# Fitting a helical minibinder to L-rhamnose mutarotase

The surface that this binder covers on L-rhamnose mutarotase from Bacteroides thetaiotaomicron consists mostly of loops, where proline rings lie among charged side chains and accessible backbone groups. The minibinder, 77 residues long, meets it with two helices. All structures and binding effects described here come from computation rather than measurement.

Target sequence: MKREAFKMYLKPGYEAEYEKRHAAIWPELKALLSKNGVSDYSIYWDKETNILFAFQKTEGEGGSQDLGNTEIVQKWWDYMADIMEVNPDNSPVSIPLPEVFHMD

Starting binder: SNQQRIRNLRKEIRELQSRIRTSKEMIKRLKKMIKATSSKKDKRRYKIQLRAVKDRLASVKAQLAMKKAALAAALQQ

Modelled complex:
Amino acid sequence: MKREAFKMYLKPGYEAEYEKRHAAIWPELKALLSKNGVSDYSIYWDKETNILFAFQKTEGEGGSQDLGNTEIVQKWWDYMADIMEVNPDNSPVSIPLPEVFHMD
Amino acid sequence: SNQQRIRNLRKEIRELQSRIRTSKEMIKRLKKMIKATSSKKDKRRYKIQLRAVKDRLASVKAQLAMKKAALAAALQQ
């Protein structure tokens, strides 16, 4: 079990839309993430900087950001691309954050 | 291989260029929001966000320059 953290960049003014879309997260996407060993997935919004901070546990060789070769994840990225800073393939720009402390 | 290195560098350059374009759009949007808001609290928050995007843009431009130099060197192999 590996803990992963990363940050992403929300476009200004889209915090309510971001929350709305995740409240209605596609069941197929949720199932795919779980099937591929992603759990304990939380995303926090820093109101001051408009940065999104994400945390998840992974059991496989990668996490949510490594599943772009699946149809459902690519569709989700395409759907979210209008409100986030993205790469040319519409994957969200994701900057890994090293873990500096952990307590069970 | 050198050809794989060149392909990777070209991909990274495209990604950085996309980030520059998007960052400039975000700066424009933030400036517009700052002008439009009457809330002193929101104006202060948007100015903090604007500074953060400008700082990221500068970092991305520096990274792009480094990757372009690396590509030029790889093409000389």
């Amino acid at each position: 079990m590996k803990r992963e953290a990363f940050k992403m960049y929300l476009k200004p003014g889209y915090e309510a839309e971001y929350e709305k879309r995740h409240a209605a997260i596609w069941p197929e996407l949720k199932a795919l993430l779980s099937k591929n060993g992603v759990s304990d997935y939380s995303i926090y919004w820093d109101k001051e900087t408009n940065i999104l901070f994400a945390f998840q546990k992974t059991e496989g060789e990668g996490g949510s950001q490594d599943l772009g070769n699946t149809e459902i994840v690519q569709k989700w990225w395409d759907y979210m691309a209008d409100i986030m800073e993205v790469n040319p393939d519409n994957s969200p720009v994701s900057i890994p954050l090293p873990e500096v402390f952990h307590m069970d | 291989s050198n050809q794989q290195r060149i392909r990777n560098l070209r991909k990274e350059i495209r990604e950085l260029q996309s980030r520059i374009r998007t960052s400039k759009e975000m700066i424009k949007r933030l400036k517009k929001m700052i002008k439009a808001t009457s809330s002193k609290k929101d104006k202060r928050r948007y100015k903090i966000q604007l500074r953060a995007v400008k700082d990221r843009l500068a970092s991305v431009k520096a990274q792009l320059a480094m990757k372009k130099a690396a590509l030029a060197a790889a093409l000389q192999q």

At the start, the binder's first helix runs past the target's Pro88, Glu85 and Pro12, while its second faces the target's Tyr9 and the stretch from Lys47 to Asn50. Each trial makes swaps in the best design so far and is judged against it. Residues belong to the binder unless assigned to the target.

## Trial 1: Leu30 and Arg45

When tryptophan in place of Leu30 and alanine in place of Arg45 are introduced, predicted binding is greatly weakened. Leu30 rests against the target's Pro12, and Arg45 lies along the target's Lys47 despite their shared charge. The variant has no reliable placement. Tryptophan may be too bulky beside the proline, but the two effects cannot be separated.

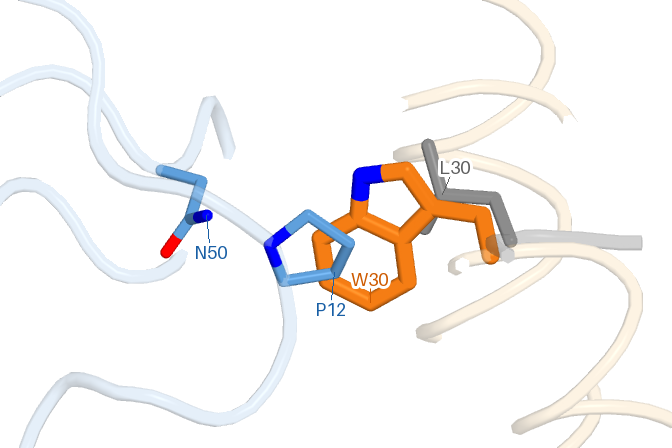
Tryptophan (orange) in place of Leu30 (gray), with the target's Pro12 and Asn50 in blue. These views use one predicted model apiece and draw its polar contacts as dashes; the text goes by what most predictions agree on, which may be fewer bonds.

## Trial 2: Ser23 and Arg45

It seems that lysine in place of Ser23, with tyrosine in place of Arg45, is unfavorable to predicted binding. Ser23 only grazes the target's Glu85. Lysine could in principle pair with that acid, and tyrosine removes a positive charge near the target's Lys47, but the modelled complex is too uncertain to show either benefit.

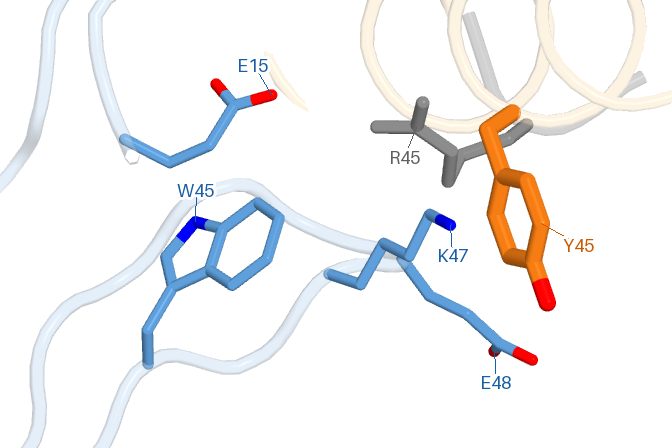
Tyrosine in place of Arg45, with the target's Glu15, Trp45, Lys47 and Glu48.

## Trial 3: Arg45

What glutamate in place of Arg45 does, basically, is reduce predicted binding. Reversing the charge might attract the target's Lys47, yet no dependable arrangement emerges. The target's Glu15 and Glu48 are also nearby, so this patch may suit arginine better than the lysine alone suggests.

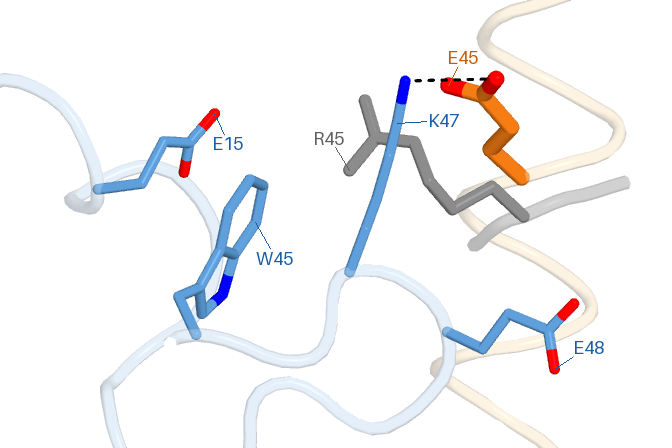
Glutamate in place of Arg45, with the target's Glu15, Trp45, Lys47 and Glu48.

## Trial 4: Glu15 and Leu30

With methionine in place of Glu15 and isoleucine in place of Leu30, the binder is expected to bind more weakly. The original residues touch the target's Asn87 and Pro12, respectively, and the new contacts are uncertain. Isoleucine branches nearer the backbone than leucine and may fit the proline less well, though either swap could be responsible.

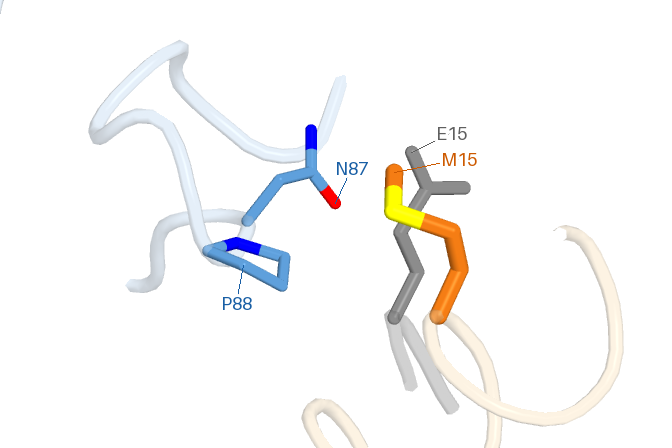
Methionine in place of the binder's Glu15, with the target's Asn87 and Pro88.

## Trial 5: Ser18, Arg19 and Arg29

When valine in place of Ser18, tyrosine in place of Arg19 and asparagine in place of Arg29 enter together, computed binding is weakened. Ser18 sits against the target's Pro88, Arg19 forms a salt bridge with the target's Glu85, and Arg29 hydrogen-bonds to the backbone of the target's Pro12. The variant cannot be placed with confidence, but tyrosine lacks the charge for the bridge, and asparagine may be too short to reach that backbone.

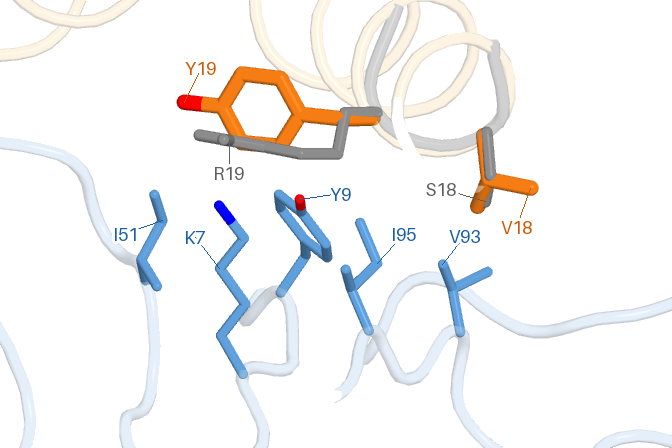
Tyrosine in place of Arg19 and valine in place of Ser18, with the old binder overlaid on the new pose and the target's Lys7, Tyr9, Ile51, Val93 and Ile95 drawn.

## Trial 6: Arg14 and Arg56

Leucine in place of Arg14, with phenylalanine in place of Arg56, seems highly unfavorable to modelled binding. Arg14 merely brushes the target's Pro88, whereas Arg56 leans on the target's Tyr9. Phenylalanine might stack with tyrosine, but no trustworthy geometry supports this. Both swaps remove positive charge, which may matter on a surface bearing several glutamates.

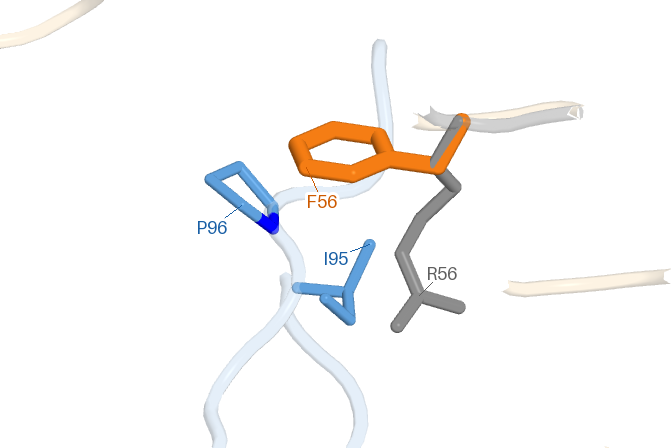
Phenylalanine in place of Arg56, with the old binder overlaid on the new pose and the target's Ile95 and Pro96 drawn.

## Trial 7: Glu15, Ser18 and Thr22

What arginine in place of Glu15, alanine in place of Ser18 and serine in place of Thr22 do, basically, is leave predicted binding as it was. Arg15 hydrogen-bonds to the target's Asn87, and Met26 gains contact with the target's Glu85. The smaller Ala18 and Ser22, however, scarcely reach the target's Pro88 and Glu85, while Arg29 and Met33 lose touch with its Tyr14 and Pro12. Gains and losses plausibly cancel, and the swaps are not kept.

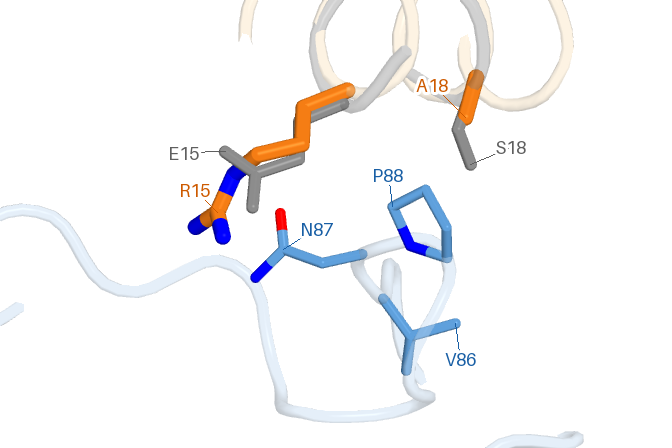
Arginine in place of Glu15 and alanine in place of Ser18, with the target's Val86, Asn87 and Pro88.

## Trial 8: Arg29

Following the introduction of tryptophan in place of Arg29, the binder is predicted to bind more weakly. Arginine donates a hydrogen bond to the backbone of the target's Pro12 and lies against its Pro12 and Tyr14. A rigid indole may be unable to reproduce that reach, although its position is unresolved. The starting binder remains the best design so far.

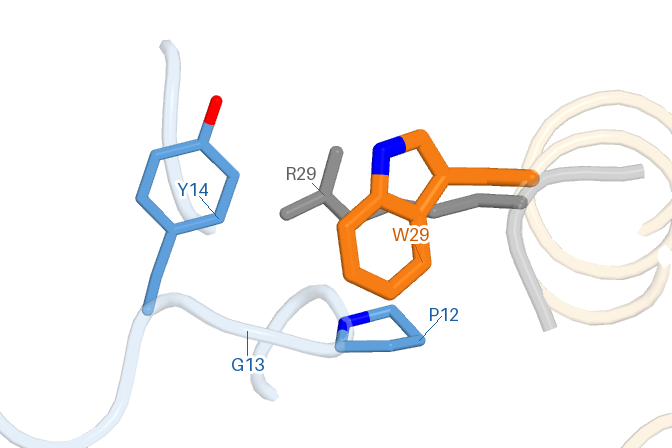
Tryptophan in place of Arg29, with the target's Pro12, Gly13 and Tyr14.

## Trial 9: Arg29 and Gln76

When lysine in place of Arg29 and serine in place of Gln76 are introduced, predicted binding is greatly improved. Lysine, another flexible, positive donor, preserves the backbone hydrogen bond and packing at the target's Pro12, though it no longer touches the target's Tyr14. Position 76, on the second helix, has no lasting contact before or after. These contacts do not explain so large a gain, and neither swap can be credited alone. Both are carried forward.

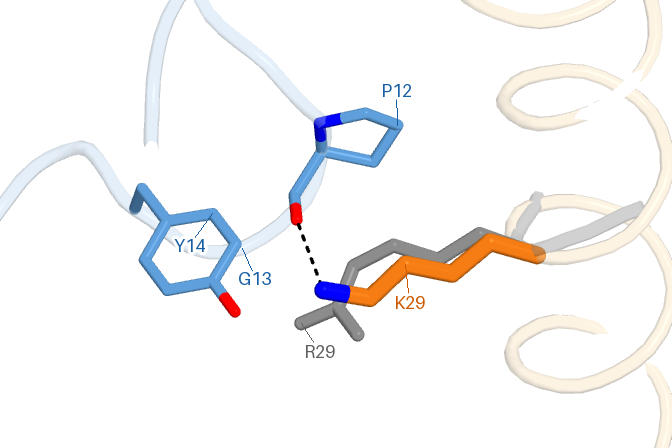
Lysine in place of Arg29, with the target's Pro12, Gly13 and Tyr14.

## Trial 10: Ser18

It seems that asparagine in place of Ser18 is unfavorable to computed binding. The amide gains a hydrogen bond to the backbone of the target's Val86, but packing against its Pro88 disappears. Elsewhere, Arg45 loses a salt bridge that it makes with the target's Glu15 in the best design so far, and both Lys41 and Arg45 approach the target's positive Lys47. These costs may outweigh the new bond.

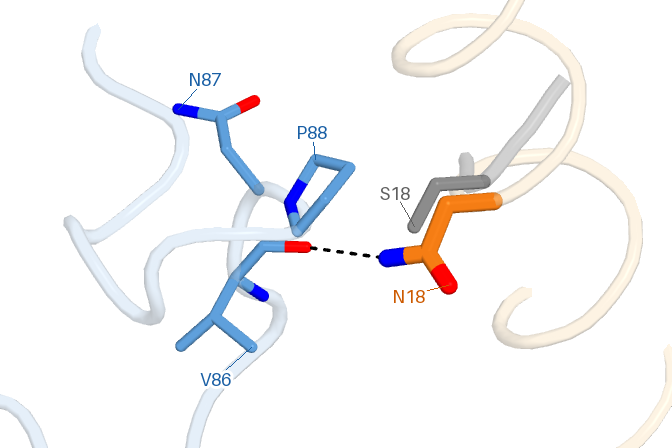
Asparagine in place of Ser18, with the target's Val86, Asn87 and Pro88.

## Trial 11: Ser18 and Lys28

What asparagine in place of Ser18 and alanine in place of Lys28 do is leave predicted binding essentially unchanged. Here Asn18 both bonds to the target's Val86 backbone and rests on its Pro88, and Arg44 pairs with the target's Glu48. Against that, Lys41 and Arg45 approach the target's Lys47, and the binder's Glu15 and Thr22 lose their packing. Position 28 makes no steady contact, so its influence is presumably indirect. Neither swap is kept.

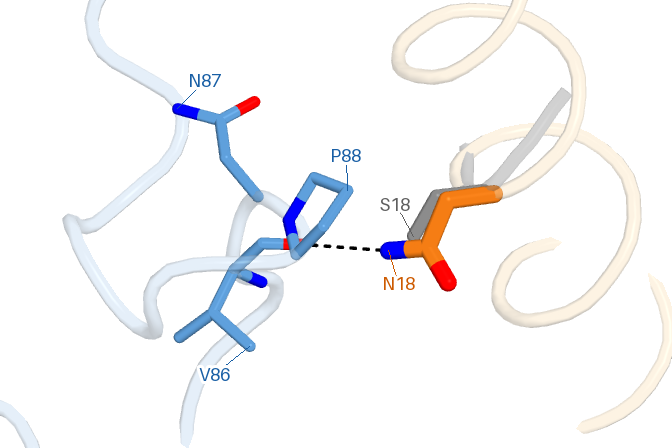
Asparagine in place of Ser18, shown with the target's Val86, Asn87 and Pro88.

## Trial 12: Glu15, Ser18 and Thr22

With glutamine in place of Glu15, asparagine in place of Ser18 and isoleucine in place of Thr22, the binder is expected to bind more strongly. Gln15 only skims the target, while Asn18 bonds to the target's Val86 backbone and touches its Pro88. Ile22 spreads across the target's Glu85 and Val86, and Met26 reaches the target's Lys11.

Fuller coverage of these loops may compensate for Arg45, which again loses the target's Glu15 and nears its Lys47. All three swaps are carried forward, with their separate contributions unknown.

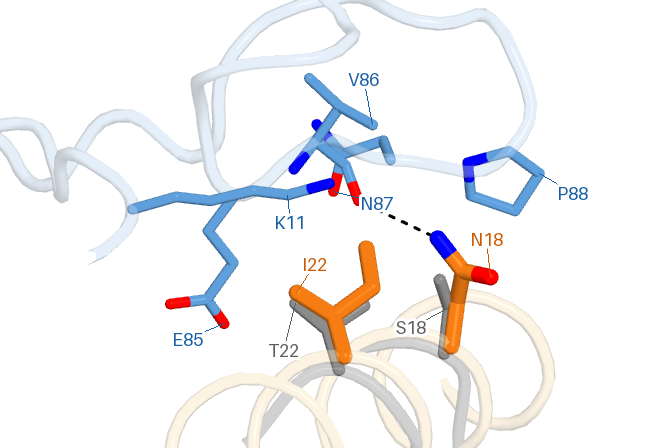
Asparagine in place of Ser18 and isoleucine in place of Thr22, with the target's Lys11 and Glu85 through Pro88.

## Trial 13: Arg19, Ile22 and Leu30

When serine in place of Arg19, tyrosine in place of Ile22 and isoleucine in place of Leu30 are introduced, modelled binding is greatly weakened. The original residues supply a salt bridge to the target's Glu85 and packing against its Val93, Val86 and Pro12. No convincing complex forms in the prediction. Lost charge, crowding by tyrosine and a poorer fit at the proline are all possible causes.

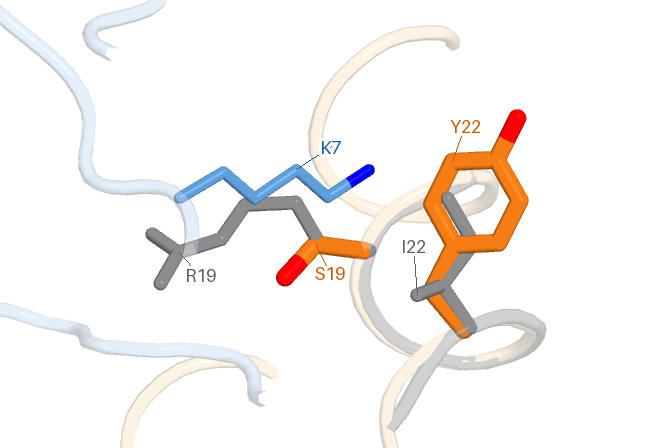
Serine in place of Arg19 and tyrosine in place of Ile22, with the old binder overlaid on the new pose and the target's Lys7 drawn.

## Trial 14: Ser23

It seems that asparagine in place of Ser23 is slightly favorable to predicted binding. Serine hardly reaches the target's Glu85, whereas the longer amide hydrogen-bonds to it. Arg56 also gains a salt bridge to that glutamate, so the small benefit probably comes from surrounding its carboxylate more fully. The swap is kept.

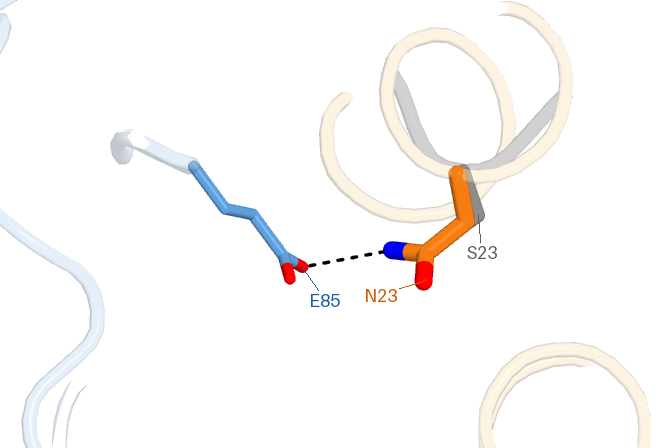
Asparagine in place of Ser23, with the target's Glu85.

## Trial 15: Met33, Arg45 and Ile48

What isoleucine in place of Met33, tyrosine in place of Arg45 and asparagine in place of Ile48 do is sharply reduce predicted binding. The original side chains lie against the target's Pro12, Lys47 and Glu48, respectively. The variant's placement is uncertain, but reshaping contacts on both helices may disturb their fit. These swaps are discarded.

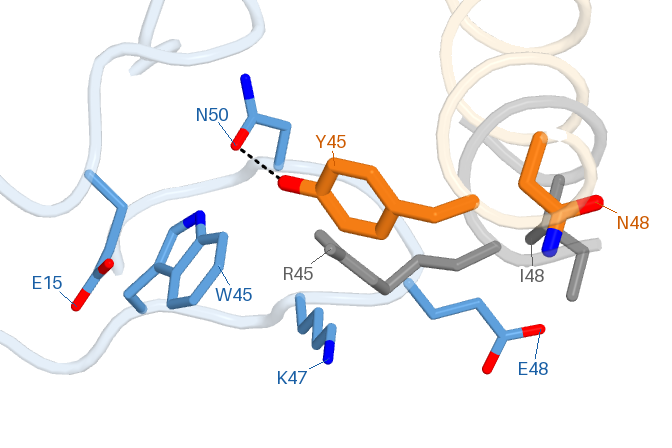
Tyrosine in place of Arg45 and asparagine in place of Ile48, with the target's Glu15, Trp45, Lys47, Glu48 and Asn50.

## The final design and what the target favors

The overall best design comes from trial 14 and carries Gln15, Asn18, Ile22, Asn23, Lys29 and Ser76. Its interface is modelled with confidence, and its predicted binding is far better than that of the start.

Final binder: SNQQRIRNLRKEIRQLQNRIRINKEMIKKLKKMIKATSSKKDKRRYKIQLRAVKDRLASVKAQLAMKKAALAAALSQ

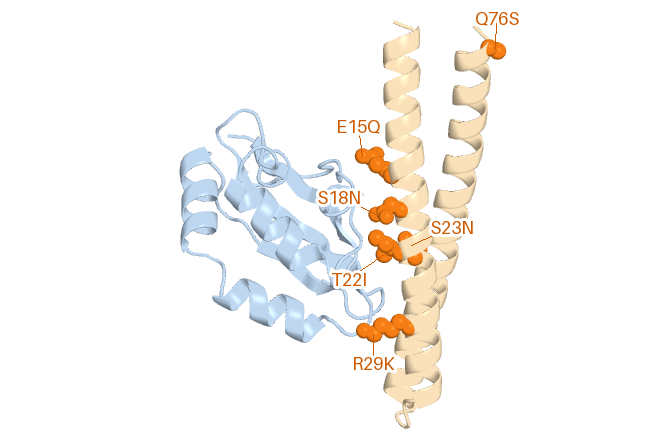
The final complex, with the target pale blue, the binder pale orange and side chains that differ from the start as orange spheres.

Around the target's Glu85, the predictions favor positive charges and hydrogen-bond donors, supplied by Arg19, Arg56 and Asn23. Along the adjoining loop they favor a medium-sized nonpolar residue at position 22 and an amide at position 18 that reaches the target's Val86 backbone. That preference depends on context, since Asn18 is unfavorable alone and belongs to an improvement only alongside Gln15 and Ile22.

At the target's Pro12, the favored arrangement is a nonpolar cradle of Met26, Leu30 and Met33, with a flexible donor such as lysine at position 29. On the second helix, it retains Arg45 and Ile48 against the target's Lys47 and Glu48, and Gln49 bonded to the backbone of that lysine.

The predictions argue directly against tryptophan at position 29 and glutamate at position 45, where a neighboring like charge proves a poor guide. More tentatively, because those swaps come in groups, they discourage replacing Arg19 or Leu30 and putting aromatic rings at positions 22, 45 or 56.